User: How does this antibody Fv sit on its target, the Clp protease adapter ClpS from the Rhizobium/Agrobacterium group?

Target: MSDNETNLKPKLKIKPKLERPKLHKVILINDDYTPRDFVTLVLKAVFYMSEETGYRMMMTAHKLGTCVILVCAHDIAETKAKEATDLGKEAGFPLMFTTEPEE

Starting design: VH: QVQLVQSGPEVKKPGTSMKISCKASGFTFTKLAIQWVRQARGQRLEWIGWIYAKDGKTNYAQKFQERVTITRDMSTSTAYMELSSLRSEDTAVYYCAALIPSEDDKYYWGQGTLVTVSS VL: DIQMTQSPSSLSASVGDRVTITCRASQSIYSLLNWYQQKPGRAPKLLIYAASNLQSGVPSRFSGSGSGTDFTLTISSLQPEDFATYYCQQFFSARRTFGQGTKLEIK

Predicted starting complex, target first:
């Protein structure tokens, strides 16, 4: 056995910096059929917004096509987006919330 | 302003089908949801179903699910409602109504079409 | 489907009376309820949007209130032109439903 192969010096091991988990956006997608007050209701019920904030977010999506509702951990973003979209589906509306990474 | 013009009155025998039209103007047709409502003499308003003009997707009341077909023709900005296997209780005035949900959440009504089903 | 029950089914009242019509939903619809007025031979006319919002051009004697399952339409001082049938309609679900209507007759 070669002692040279075992290298007796202690080495300071620097762990690679762990990347923070990427945050994800929850995005409200505008559509032409879901009533404004229903969208506001979903924002209040799922995202715990006030009436005023929910209305403002809904109007942003109406005017700009989309609105970022929340930025959070991936699993939370997907759960919230699905919950909100499912409320629309259950009511018969094409309401959609999506997620994408925040880059 | 949205304007809806419906086809004229019809007299039908039981067991046949009827198809009425609703021509929309005064707004971008692809942004409309066209809904159908009927009212028999002295009776309540009944919601039948709707169509999204843009993609043609429909939603029907459970009562009518097996007998109603709602369609549209984008080239003529016209929605259609067909009701099959007609019965005397289908005698009613049929209304179309347009909704612009994302902009004003209000209905704009057609003039109504009387359909009489008698033997 | 969501059932909408109106009360009363009909009533007679005199000019100047205060009239109250109620509508009950079979489940919570929050405030997503409209009130319509319909005169014989005509399409319905929207009076109250989302439980309490008075439509433009509708007289201020009309008002709406309620949320959840219980809703009220009030006419504070009845006028002769208010003879009509009144309907509530929920828009919480795309499968919209109407109440059975309340026929208001003027004495």
């Amino acid at each position: 056995m070669s002692d040279n192969e075992t290298n007796l010096k202690p080495k300071l091991k620097i762990k690679p910096k762990l990347e923070r988990p990427k945050l994800h956006k929850v995005i409200l997608i505008n559509d032409d059929y879901t009533p404004r007050d229903f969208v506001t209701l979903v924002l209040k019920a799922v995202f715990y917004m006030s009436e005023e904030t929910g209305y403002r977010m809904m109007m942003t999506a109406h005017k700009l096509g989309t609105c970022v509702i929340l930025v959070c951990a991936h699993d939370i973003a997907e759960t919230k987006a699905k919950e909100a979209t499912d409320l629309g589906k259950e009511a018969g509306f094409p309401l959609m919330f999506t997620t994408e990474p925040e880059e | 302003q949205v304007q809806l013009v419906q086809s004229g009155p019809e007299v039908k025998k039981p067991g046949t089908s009827m198809k009425i039209s609703c021509k929309a103007s005064g707004f971008t047709f692809t942004k409309l949801a066209i809904q159908w409502v009927r009212q028999a003499r002295g009776q309540r308003l009944e919601w039948i179903g709707w169509i999204y003009a843009k993609d043609g997707k429909t939603n029907y009341a459970q009562k009518f699910q097996e007998r109603v077909t709602i369609t549209r023709d984008m080239s003529t900005s016209t929605a259609y409602m067909e009701l099959s296997s007609l019965r005397s209780e289908d005698t009613a005035v049929y209304y179309c109504a347009a909704l612009i949900p994302s902009e004003d959440d209000k209905y704009y009504w057609g003039q109504g079409t009387l359909v009489t089903v008698s033997s | 489907d969501i059932q909408m029950t109106q009360s009363p089914s009909s009533l007679s009242a005199s000019v100047g009376d205060r009239v109250t019509i109620t509508c009950r939903a079979s489940q919570s619809i929050y405030s997503l309820l409209n009130w319509y007025q319909q005169k014989p031979g005509r399409a319905p006319k929207l009076l109250i949007y989302a439980a309490s919002n008075l439509q433009s051009g509708v007289p201020s004697r009309f008002s709406g209130s309620g949320s959840g399952t219980d809703f009220t339409l009030t006419i504070s001082s009845l006028q002769p032109e208010d003879f009509a049938t009144y309907y509530c309609q929920q828009f919480f679900s795309a499968r919209r439903t109407f109440g059975q209507g309340t026929k208001l007759e003027i004495k």

Expert: Every structure and binding outcome here is computed, not measured. Numbering runs sequentially along each chain, and antibody residues are marked heavy or light.

The heavy chain surrounds the target's D32–P35 loop. Heavy A33 and Y52 lie against target Y33, heavy P101 stretches along the loop, and heavy D105 hydrogen-bonds to the backbone of target R36. Light Y30, L32, Y49 and F92 cover the following helix at target D37, F38 and L41, while light A94 reaches target A91–F93.

User: What does heavy K54Q with light F92I do in the first round?

Expert: Predicted affinity decreases, so the start remains the reference. Heavy Q54 in CDR-H2 keeps the backbone hydrogen bond to target Y33. In CDR-L3, light I92 gives up the ring's packing against target F38 and L41 and makes a backbone bond with A91. Lost aromatic packing may be the cost, but the mutations are not separated.

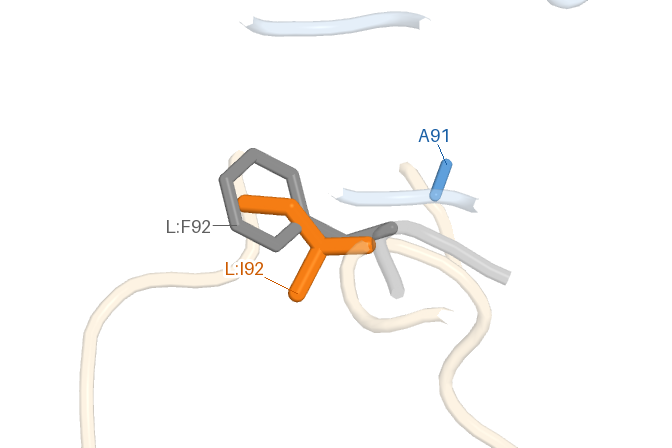
Light F92I near target A91, with the old binder laid onto the new pose, the old side chain gray, the new orange and the target blue. Throughout, dashed lines are the polar contacts of just the one model drawn; the text counts only contacts that most of the models share.

User: And heavy A33V?

Expert: It is a far poorer predicted binder. This CDR-H1 alanine rests against target Y33, and a branched valine may not fit there. That is only an inference, since the variant cannot be placed reliably on the target.

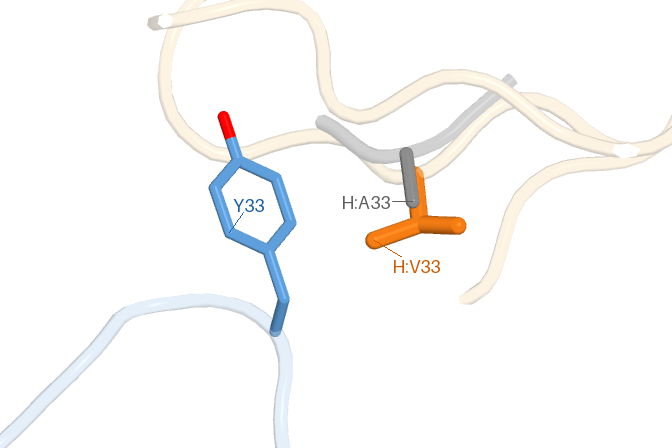
Heavy A33V beside target Y33, with the variant laid onto the earlier pose.

User: What about heavy T30L/P101D?

Expert: Predicted affinity decreases sharply. In the reference, heavy T30 makes a backbone hydrogen bond to target Y33, and heavy P101 in CDR-H3 covers target D32–P35. Aspartate would replace a rigid, nonpolar ring with a negative charge near target D32. However, the variant's pose is uncertain, and either mutation could be responsible.

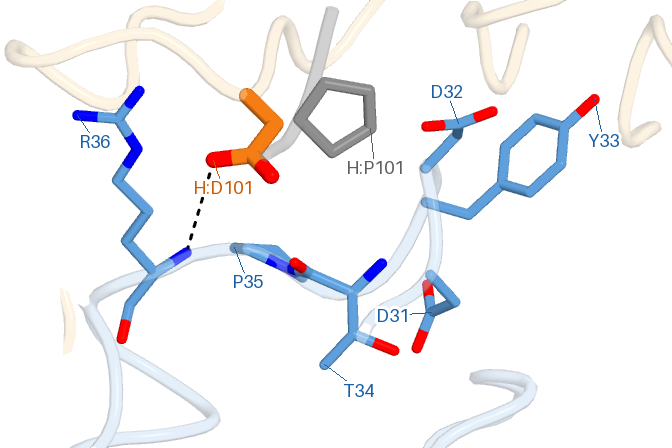
Heavy P101D with target residues D31 through R36.

User: How does light F92G fare?

Expert: This makes a poorer predicted binder. Glycine has nothing to lay against target F38 and L41, and only grazes E90 and A91. Losing the ring, and perhaps loosening the loop, seems costly on its own. The start is still the reference.

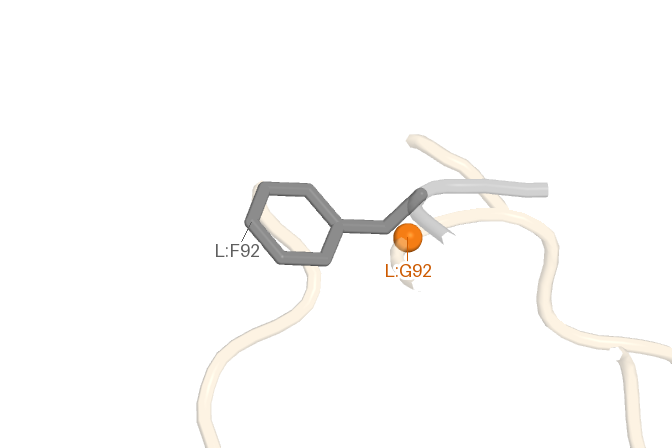
Light F92G, with the old binder laid onto the new pose.

User: What happens with light Y49I, in the framework?

Expert: Predicted affinity increases, and this becomes the reference. Isoleucine loses the tyrosine's hydrogen bond to target D37 but still presses against it. Light N53 now also meets target D37, light Y30 reaches target L87, and heavy W50 touches target G92. The smaller side chain may let the antibody settle differently, repaying the lost bond.

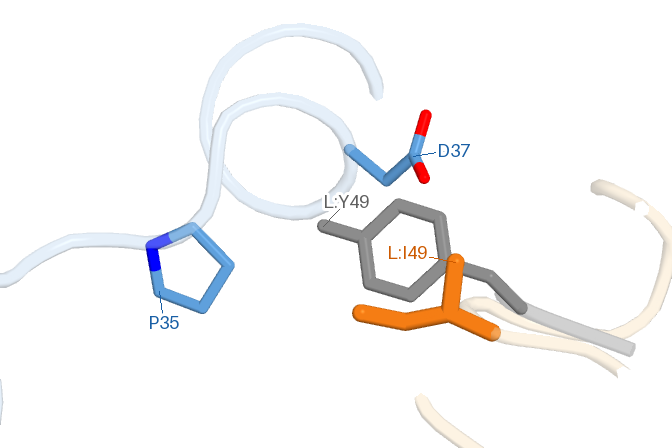
Light Y49I near target P35 and D37, with the old binder laid onto the new pose.

User: And heavy A33V on this background?

Expert: Once more it is a far poorer predicted binder, with no dependable pose. The same result on both backgrounds suggests that the space beside target Y33 is tight.

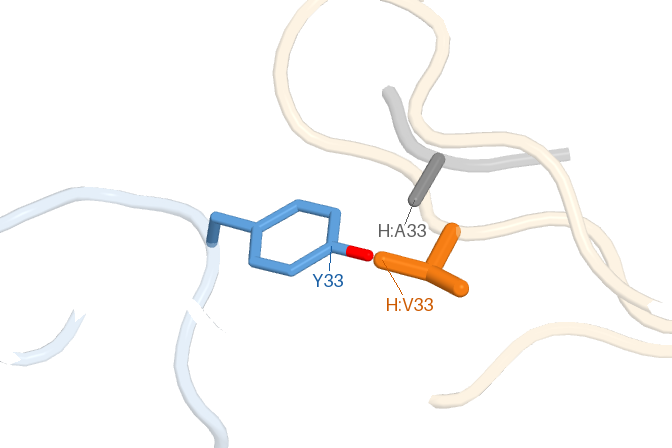
Heavy A33V next to target Y33.

User: What comes of heavy D104N with light F91Y?

Expert: The pair gives a better predicted binder, and both mutations enter the reference. Light F91, initially against target P35, already lies against F38 and F93 by this round, and tyrosine keeps that packing. Heavy 104 only brushes target R36 either way. Heavy W50 shifts from target G92 to F93, heavy S102 loses its backbone bond to target R36, and light S31 leaves target L41. Removing a negative charge may suit this acidic region, but the contacts do not explain the gain or assign it to either mutation.

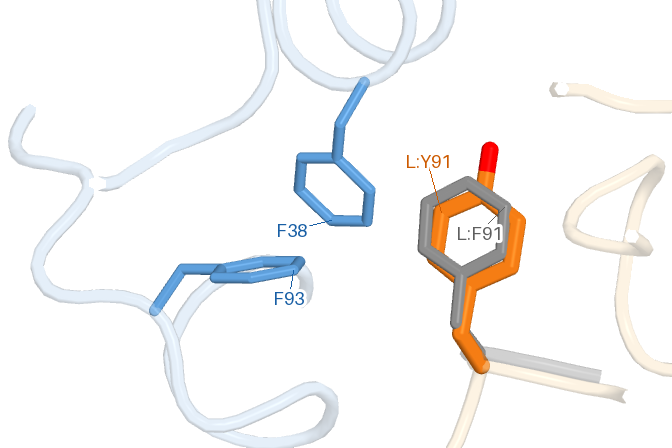
Light F91Y with target F38 and F93.

User: How about heavy L32R?

Expert: There is a large decrease in predicted affinity. This CDR-H1 position is peripheral: leucine skims target Y33, and arginine skims target D32. Yet heavy P101 loses its packing with target T34 and P35 and its backbone bond to R36, although heavy S102 regains one. The long, charged side chain may disturb how CDR-H3 sits.

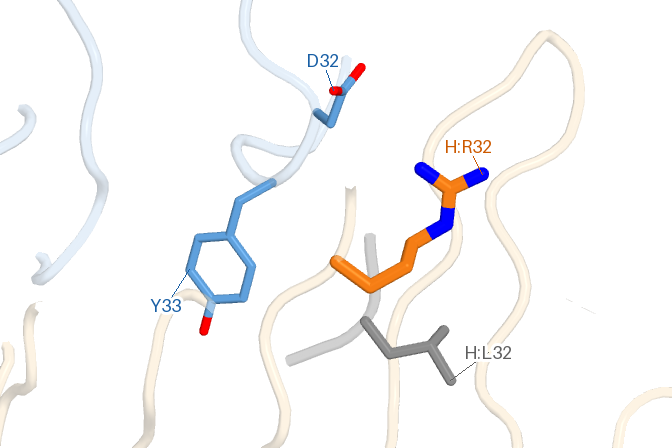
Heavy L32R near target D32 and Y33.

User: What does heavy D105I do?

Expert: It yields a much poorer predicted binder. In the reference, this CDR-H3 aspartate hydrogen-bonds to the backbone of target R36 and D37. Isoleucine touches target P35 and D37 but cannot make those bonds, and heavy L99 and P101 both come away from target P35. Exposed backbone NH groups at the start of a helix suit a carboxylate, which apparently outweighs repulsion from target D37.

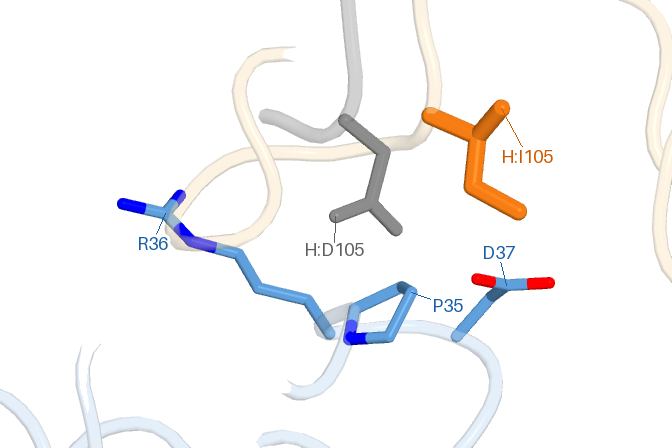
Heavy D105I with target P35, R36 and D37.

User: And heavy S102T?

Expert: Predicted affinity decreases. Serine makes only glancing contact with target R36 and H62, and threonine does likewise while also brushing D32. The extra methyl might restrict CDR-H3, but the contacts offer no clear explanation.

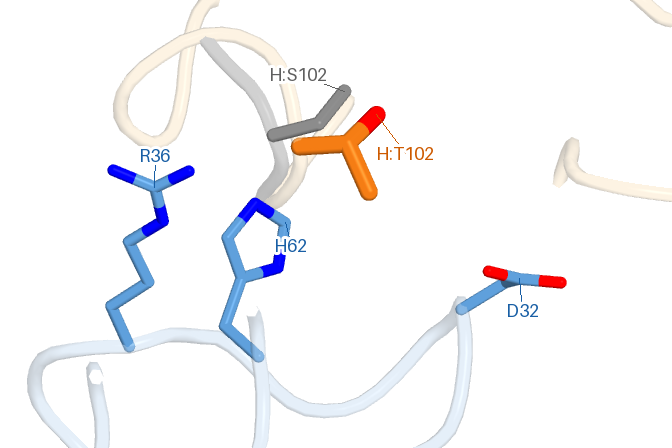
Heavy S102T near target D32, R36 and H62.

User: What about heavy L32F with light A94L?

Expert: Together they make a far poorer predicted binder. Heavy F32 stays at the fringe of target Y33. Light L94 keeps the backbone bond that alanine now makes with target E90 and adds contact with G92. Nothing in these contacts accounts for the loss, though added bulk at either site could strain a loop.

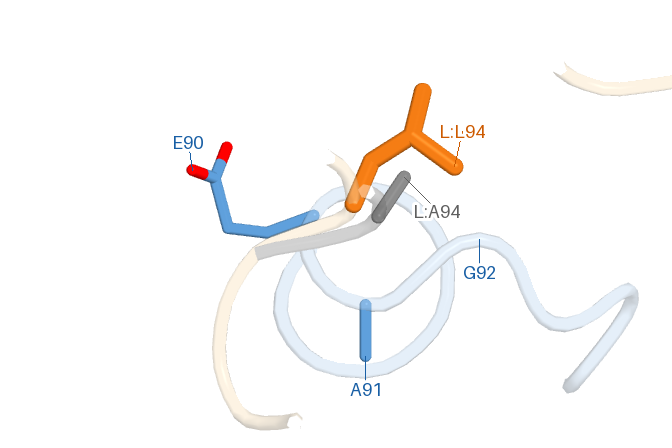
Light A94L beside target E90, A91 and G92.

User: And heavy D105W with light A94L?

Expert: Predicted affinity decreases steeply. Light L94 behaves as in the previous round. Heavy W105 rests on target P35 without the aspartate's bonds to the R36 and D37 backbone, and heavy P101 also loses its bond to target R36. This resembles heavy D105I, although the light mutation may contribute.

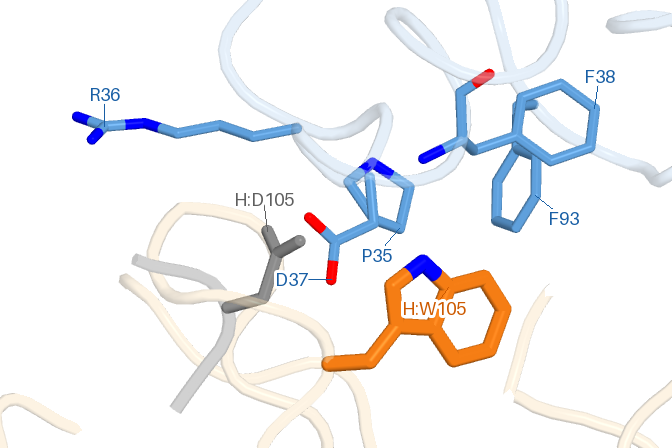
Heavy D105W among target P35, R36, D37, F38 and F93.

User: How does heavy S102V with light Y91E turn out?

Expert: The result is a much poorer predicted binder. Heavy V102 gains a backbone bond to target R36, but light E91 loses the packing against target F38 and F93 and scarcely reaches A91. A carboxylate is probably a poor partner for those phenylalanines, though this round does not isolate it.

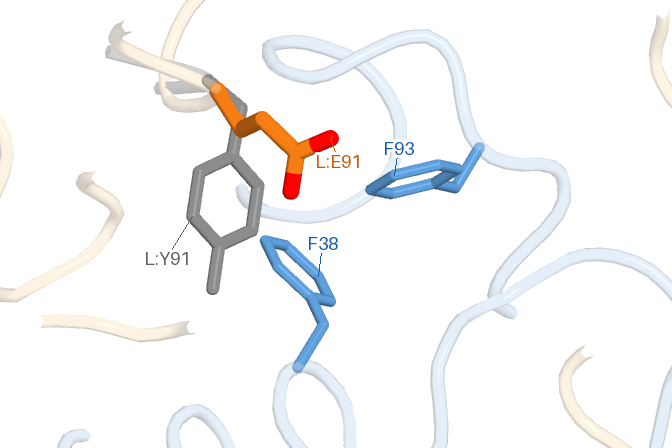
Light Y91E with target F38 and F93.

User: What happens with heavy N104D and light F92V?

Expert: Predicted affinity decreases greatly, so the reference still carries heavy D104N and light Y49I/F91Y. The restored heavy D104 finds no lasting target contact. Light F92, which in this reference lies against target E90 and makes a backbone bond with A91, gives way to a valine that hardly meets either. The returning charge, the missing ring or both could matter.

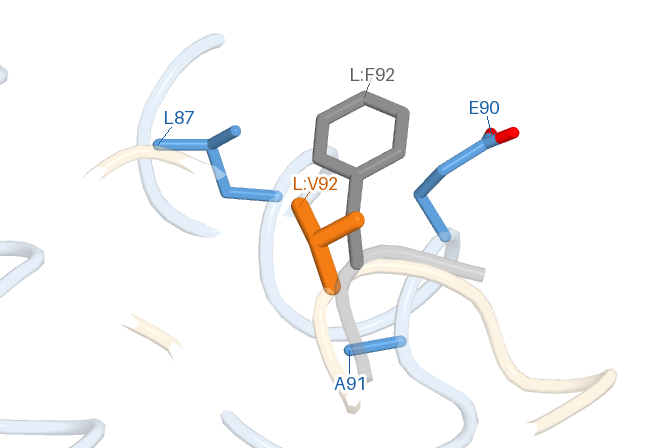
Light F92V near target L87, E90 and A91.

User: What does heavy Y52R do?

Expert: It gives a better predicted binder and becomes the reference. In CDR-H2, tyrosine lies against target Y33 and P94 and hydrogen-bonds to the G92 backbone. Arginine keeps only the Y33 contact, while heavy W50 moves from target F93 back to G92. The contacts alone do not explain the gain. A cation–aromatic interaction with target Y33, or attraction to the nearby acidic surface, is plausible.

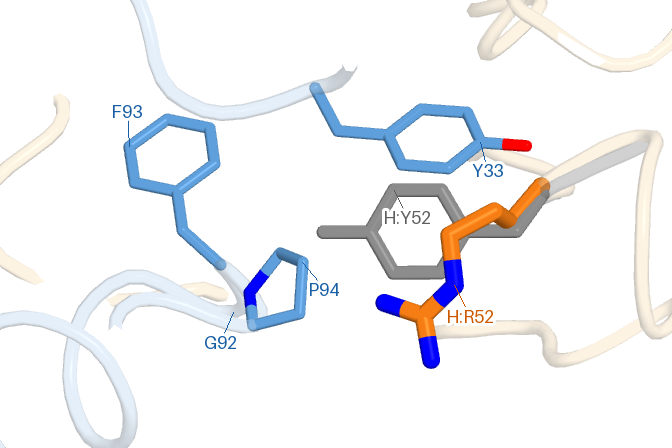
Heavy Y52R with target Y33, G92, F93 and P94.

User: Which design is best overall?

Expert: The one carrying heavy Y52R/D104N and light Y49I/F91Y. It is a far better predicted binder than the start, and its interface is modelled with confidence.

Final design: VH: QVQLVQSGPEVKKPGTSMKISCKASGFTFTKLAIQWVRQARGQRLEWIGWIRAKDGKTNYAQKFQERVTITRDMSTSTAYMELSSLRSEDTAVYYCAALIPSENDKYYWGQGTLVTVSS VL: DIQMTQSPSSLSASVGDRVTITCRASQSIYSLLNWYQQKPGRAPKLLIIAASNLQSGVPSRFSGSGSGTDFTLTISSLQPEDFATYYCQQYFSARRTFGQGTKLEIK

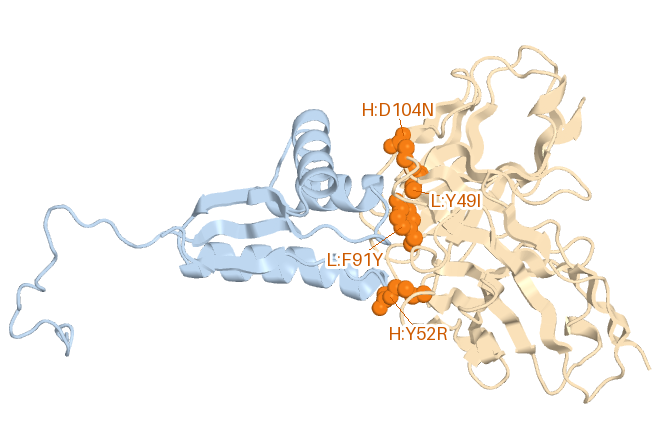
The whole final complex, with the target pale blue, the binder pale orange and side chains that differ from the start as orange spheres.

User: So what does this target want from a binder?

Expert: The predictions favor a close fit around target Y33–P35, with a small alanine at heavy 33, proline at heavy 101 and arginine over tyrosine at heavy 52. They favor aspartate at heavy 105, bonding to the backbone of target R36 and D37 despite the neighbouring like charge. Beside target D37, isoleucine is preferred to tyrosine at light 49, with light N53 supplying a hydrogen bond.

Aromatic rings appear favored at light 91, against target F38 and F93, and at light 92, against target E90. Light Y91 and neutral heavy N104 are supported as an improvement only as a pair.

The predictions argue against valine at heavy 33, hydrophobic replacements at heavy 105 and smaller residues at light 92. Even peripheral sites need care, as arginine at heavy 32 and threonine at heavy 102 show. Acids at heavy 101 or light 91 and leucine at light 94 also look unfavorable, though that evidence comes only from paired mutations.